Substitutions in a nanobody against enterobactin synthase component D

The nanobody covered a patch of enterobactin synthase component D, from a Deltaproteobacteria bacterium, made up of a partly acidic helix, strands bearing small and aliphatic side chains, and loops containing phenylalanine, glycine and proline. All structures and changes in binding described here came from computation, not measurement.

Target: MAGLGLKKEIKGVGIDLESFSRSVDFKIRRHVCVDSELEWLESLPTKQANRALRIIFSAKESIFKCIYPGTKTYLTFKDAAVSVNETEKNFKFIIFKSFPGIIQQGFPHGGRYSEMDKMLLTSVYI

Starting nanobody: QVQLVETGGGLVQPGGSLRLSCTASGFTAGDDFLTWYRQAPGKQRELVAVIFISRNRANYTDSVRGRFTISRDNTKNMVYLQMNSLKPEDTAVYYCNVDSNESWGQGTQVTVSS

Structure prediction before any mutation:
Amino acid sequence: MAGLGLKKEIKGVGIDLESFSRSVDFKIRRHVCVDSELEWLESLPTKQANRALRIIFSAKESIFKCIYPGTKTYLTFKDAAVSVNETEKNFKFIIFKSFPGIIQQGFPHGGRYSEMDKMLLTSVYI
Amino acid sequence: QVQLVETGGGLVQPGGSLRLSCTASGFTAGDDFLTWYRQAPGKQRELVAVIFISRNRANYTDSVRGRFTISRDNTKNMVYLQMNSLKPEDTAVYYCNVDSNESWGQGTQVTVSS
């Protein structure tokens, strides 16, 4: 017996692909990250912090692509907060704005990421 | 069933402080998010603050950043919202919630008035 008792409607999907080969100016974290993310980056050694910033950036791009078709609104990076689980290669996120029928502010949703051939792929559905 | 109990509300003058408490029980957790929302008369419920329990890190909406602080008692399933420099526009019923739980507690009333 499979799947009985669980039913989920997918209202949006977003993906993003980024290259790890390109250097990224770490000071963009001030424009990309909210407080919880900045605190996380500051807790990490420099190499890991730069990698974490790239993951956050790509996750937010996936979130925006996921939400845009239904909202016709481009959010700013500060409109989302992401919590990354490096062990499971996934993340959870919330949005600080509500779009009725699409996403409620503060309600957590999931995403995943993977790394292949110096590329970072993130994906999100809601 | 998740049970949510909010306490600590009251009447306070502008510029005053209050500390709200949230007790949450009965939920099954993966990564736990604890959130505070508020709802003013005639308005939609809006997000105030969130804490990612596993990392003990918080985020705030712009309207309360610098004035409100969310914190957690690690020995109990309790979360606090310290509210400083209160303004009349902070008047609302305050609700906490956890993870993807869709039910609500009764909330706690905060009234900021001269």

Residues are numbered sequentially along each chain, not by an antibody scheme. Each trial altered the reference, meaning the best design so far, and was compared with it.

Trial 1. N101Q lowered predicted affinity and was dropped. This CDR3 asparagine had no steady contact with the target, and the longer glutamine variant could not be placed confidently. The contacts offered no explanation.

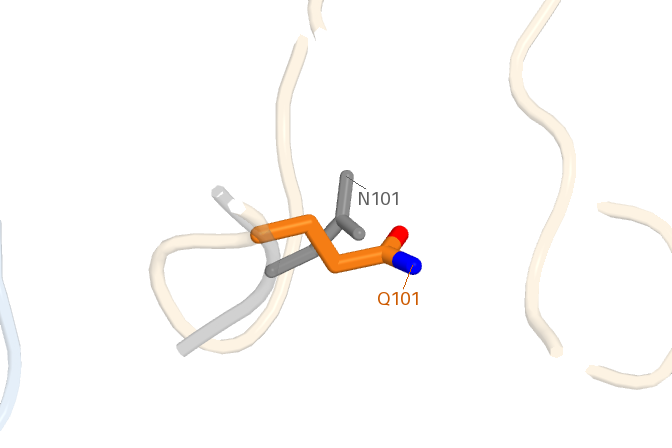
N101Q, with no target residue near enough to draw; close-ups show the old side chain in gray, the new in orange and target residues in blue. Dashes in these pictures mark polar contacts in a single prediction; some don't hold up in repeat predictions, and the text doesn't count them.

Trial 2. V50P+R55T improved the modelled interface and became the reference. In CDR2, proline kept valine's contact with target I94, while threonine gave up arginine's packing on target W40 and its hydrogen bond to the V84 backbone. Binder Y60 gained a backbone hydrogen bond to target D35, and binder D99 reached target P108. Proline may have stiffened the loop, but neither substitution could be credited alone.

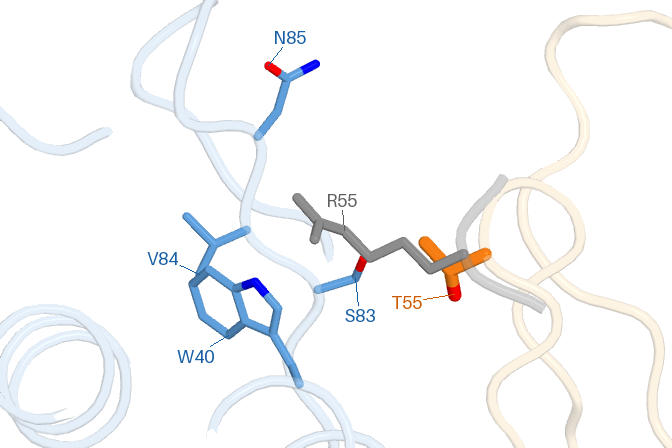
R55T beside target W40, S83, V84 and N85.

Trial 3. With R57L, predicted affinity fell sharply, so arginine stayed. It had lain against target S36, E39 and W40, whereas the leucine variant had no reliable pose. A long, positive side chain probably suited this helix, with its glutamate and aromatic ring.

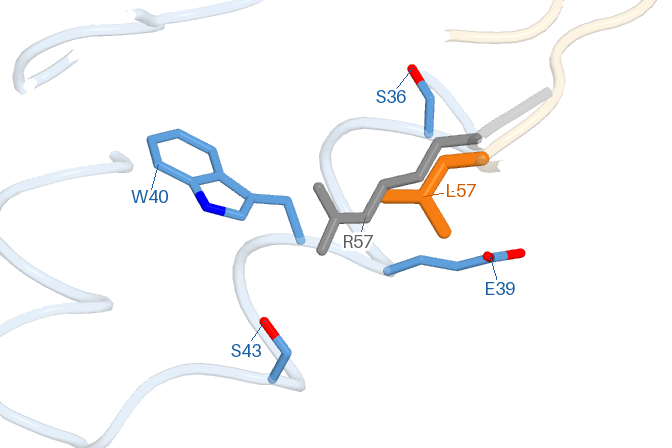
R57L with target S36, E39, W40 and S43.

Trial 4. A58N made the nanobody much less likely to bind, by the model, and was discarded. The CDR2 alanine had only grazed target D35, S36 and E39. Asparagine brought a hydrogen bond to target S36, but between backbones, without using its side chain. That contact did not account for the loss.

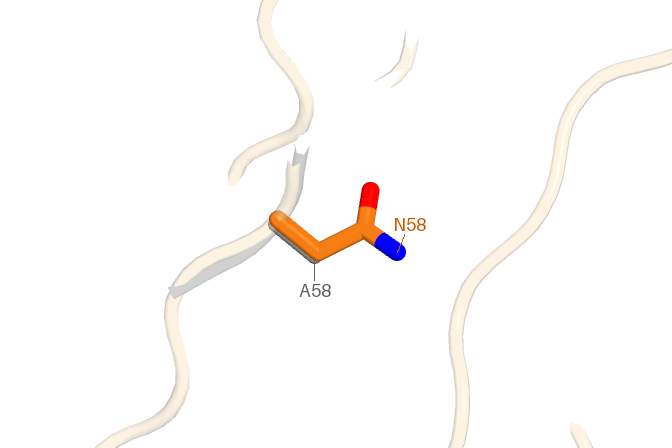
A58N, with no target residue close enough to be shown.

Trial 5. Predicted affinity rose with S100G, which was carried forward. The CDR3 serine had no lasting contact in the reference, and glycine merely brushed target F107 and P108. Binder Y37 gained a hydrogen bond to the target Q105 backbone and binder P50 reached target F96, though other contacts lapsed, including that of binder Y60. Glycine's flexibility may have let the nanobody settle differently.

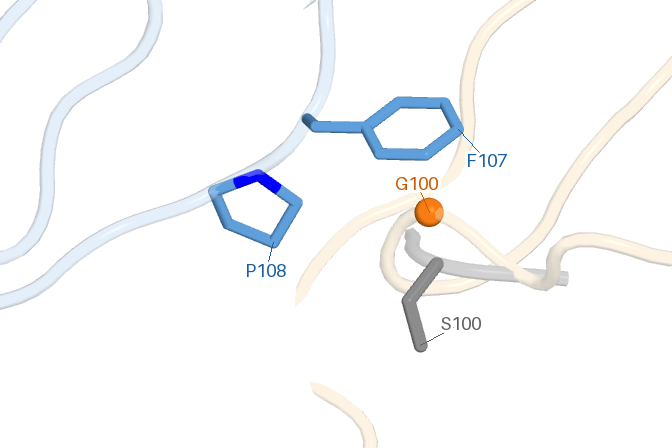
S100G next to target F107 and P108.

Trial 6. The modelled interface deteriorated badly with F33G, and the reference stood. The CDR1 phenylalanine had rested on target I94 and P108, and without it no confident pose emerged. Removing the side chain presumably left this hydrophobic spot unfilled.

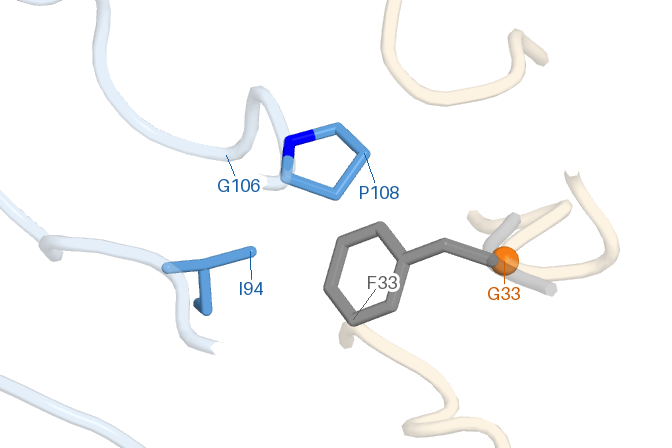
F33G, laid onto the earlier design's pose, with target I94, G106 and P108.

Trial 7. F52Y+D99Y caused a large fall in predicted affinity, and neither was kept. Binder F52 in CDR2 had covered target A81, V82 and S83, while D99 in CDR3 had only skimmed target P108. The variant's placement was uncertain, and this trial could not separate the effects of the added hydroxyl and the new ring.

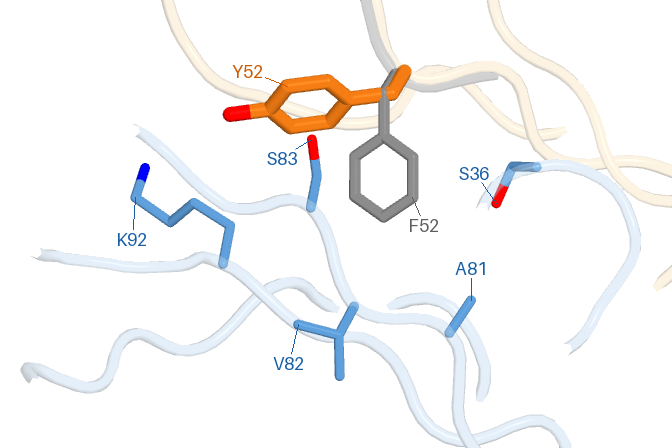
F52Y among target S36, A81, V82, S83 and K92.

Trial 8. R57S was rejected as far less likely to bind, by the model. Serine still touched target S36 but fell short of E39 and W40. Together with leucine's result, this suggested that neither a small polar group nor a hydrophobic one could replace arginine's reach and charge.

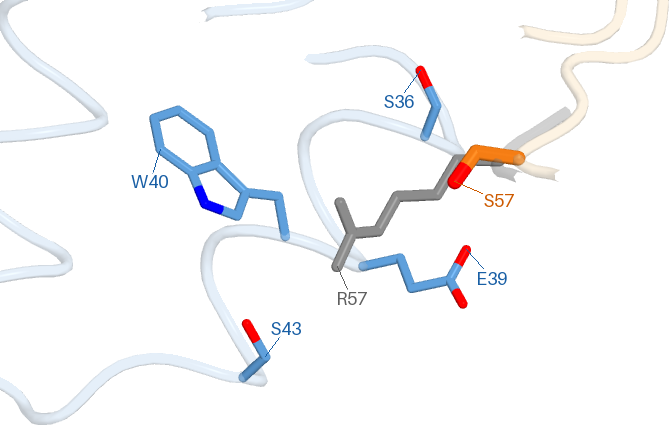
R57S facing target S36, E39, W40 and S43.

Trial 9. T35H sent predicted affinity steeply down and was set aside. The CDR1 threonine had lightly touched target G106; histidine packed against it and hydrogen-bonded to its backbone. Some contacts appeared elsewhere, but binder Y37 lost its hydrogen bond to target Q105. The larger ring may have shifted the nanobody against this loop.

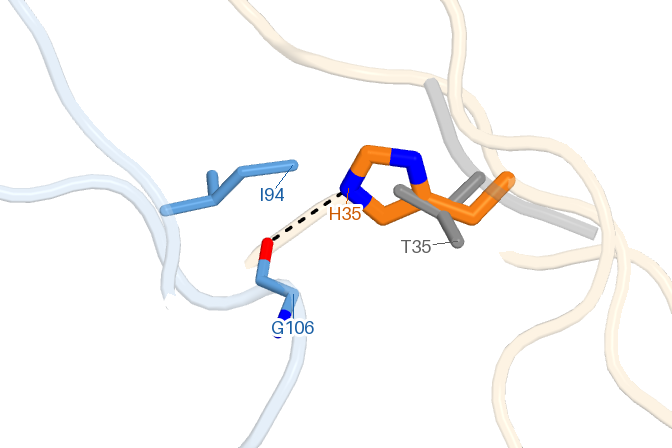
T35H near target I94 and G106.

Trial 10. T35L also made the modelled interface much worse, so threonine remained. Leucine pressed more closely on target G106, and binder F52 and D99 gained contacts, which left the loss unexplained. Since both larger residues fared poorly, space here was probably limited.

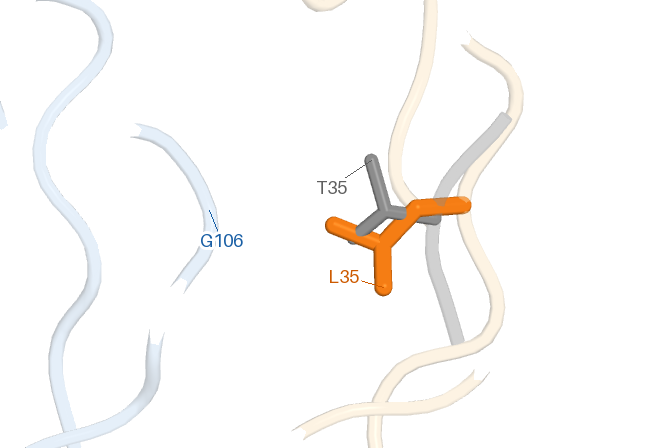
T35L against target G106.

Trial 11. Predicted affinity dropped heavily with N59Q+G100Y, and the pair was discarded. In CDR2, glutamine kept asparagine's hydrogen bond to target S36 and its packing on F96, but lost the V34 contact and the bonds to the D35 and S36 backbone. In CDR3, tyrosine hydrogen-bonded to target Q104 and lay against Q104, Q105 and F107, while binder Y37 lost its bond to Q105. Either substitution could have been responsible.

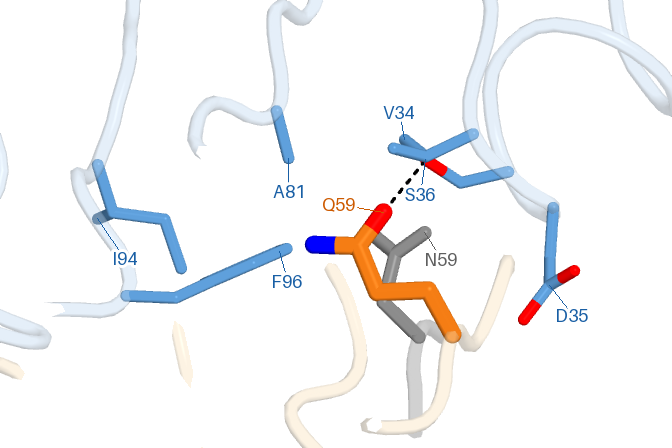
N59Q with target V34, D35, S36, A81, I94 and F96.

Trial 12. By the model, F52S left the nanobody much less likely to bind, and it was not adopted. Where the ring had spanned target A81, V82 and S83, serine scarcely reached S83. Binder D32 also lost its salt bridge to target K92. This strand seemed to need a broad side chain over it.

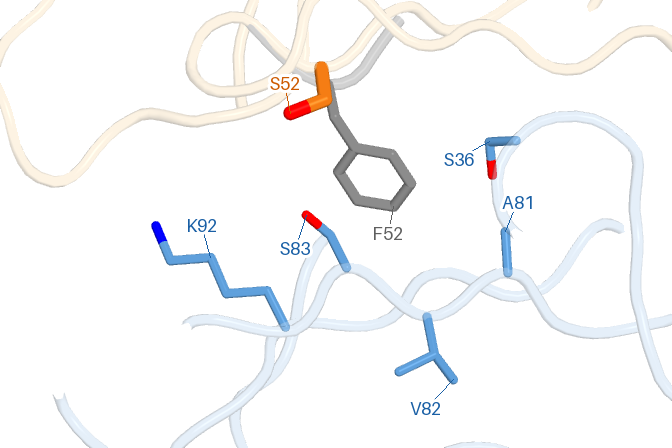
F52S beside target S36, A81, V82, S83 and K92.

Trial 13. F33V raised predicted affinity and joined the reference. Valine packed on target I94 and P108, as phenylalanine had, so the contacts alone did not explain the gain. Given glycine's result, the site appeared to need a hydrophobic side chain, with a compact one perhaps fitting more easily.

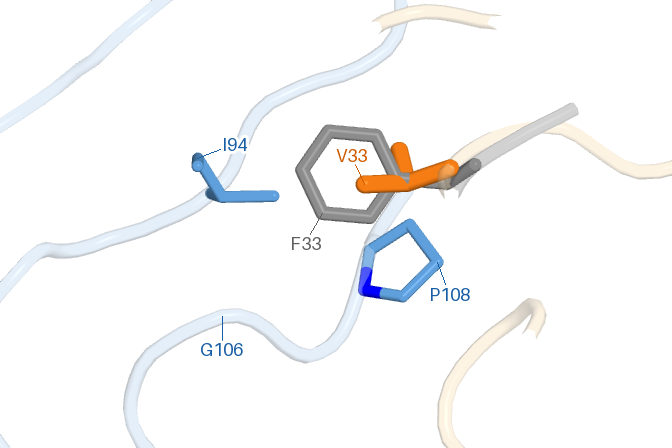
F33V with target I94, G106 and P108.

Trial 14. T55A left predicted affinity essentially unchanged, and threonine was retained. Both residues made only glancing contact with target S83, although binder F52 now also touched target K92. Threonine's hydroxyl apparently contributed little.

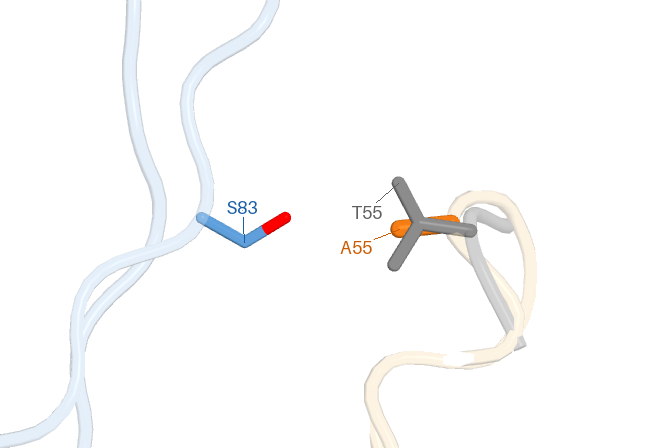
T55A next to target S83.

Trial 15. With F52G the modelled interface deteriorated severely, and phenylalanine stayed. Glycine had no side chain to lay over target A81, V82 and S83, and no dependable pose was found. As with serine, losing the ring was the likely cause.

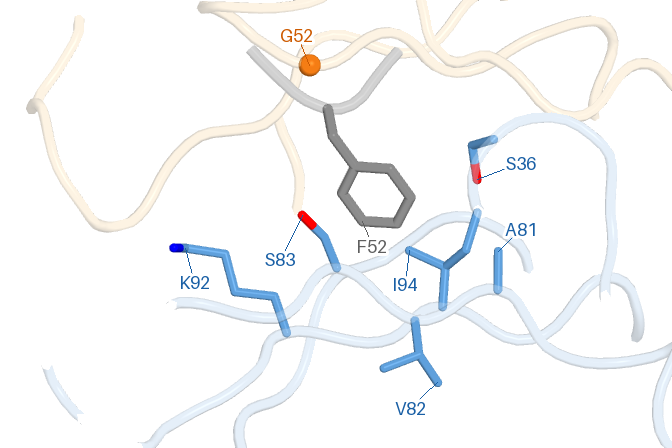
F52G, laid onto the earlier design's pose, with target S36, A81, V82, S83, K92 and I94.

Trial 16. Predicted affinity fell with R57N, which was not kept. Asparagine held on to target S36 but missed E39 and W40, and framework residues Y37 and W104 lost their packing on target Q105 and F107, respectively. Like leucine and serine, it was shorter than arginine and uncharged, and either difference may have mattered.

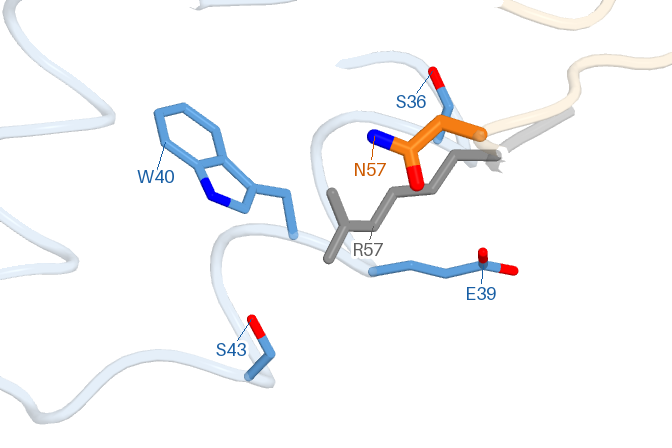
R57N alongside target S36, E39, W40 and S43.

Trial 17. F52Y, this time alone, made binding less likely, by the model, and the reference was unchanged. Tyrosine hydrogen-bonded to the target A81 backbone and packed on A81 and S83, but lost V82. The new bond perhaps did not repay the cost of burying a hydroxyl and disturbing the ring's fit.

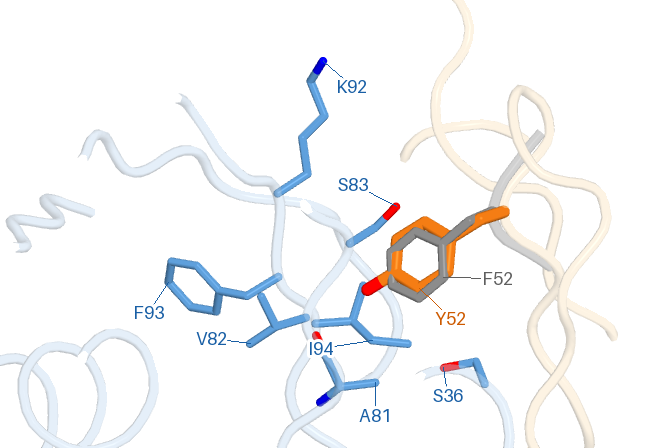
F52Y with target S36, A81, V82, S83, K92, F93 and I94.

The best design carried F33V+V50P+R55T+S100G. Its interface was modelled with confidence, and its predicted affinity was far above that of the starting nanobody.

Final nanobody: QVQLVETGGGLVQPGGSLRLSCTASGFTAGDDVLTWYRQAPGKQRELVAPIFISTNRANYTDSVRGRFTISRDNTKNMVYLQMNSLKPEDTAVYYCNVDGNESWGQGTQVTVSS

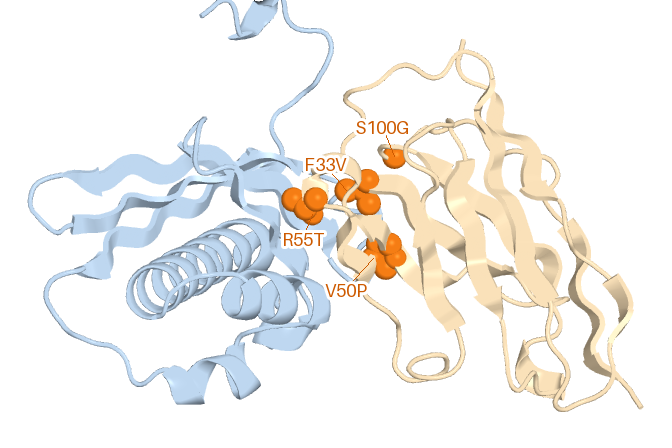
The final complex, with the target in pale blue, the binder in pale orange and the side chains that differ from the start as orange spheres.

For this target, the predictions favored a close fit over added bulk. On the hydrophobic patch, they preferred a compact valine at binder position 33 against target I94 and P108, with binder P50 on target I94 and F96. Over the target's A81 to S83 strand, phenylalanine at position 52 outdid tyrosine, serine and glycine. Along the helix, the long, charged arginine at position 57 outdid every replacement tried, and binder N59 hydrogen-bonded to target D35 and S36.

Binder T35, Y37 and L47 held the target's Q105 and G106 loop through hydrogen bonds, while salt bridges joined binder D32 to target K92 and binder R65 to target D35; of these binder residues, only T35 was varied. Glycine was favored over serine at position 100, and position 55 accepted threonine or alanine. The predictions argued against stripping the side chain from 33 or 52, shortening 57, or enlarging 35, 58 or 101, even when a substitution brought a new hydrogen bond.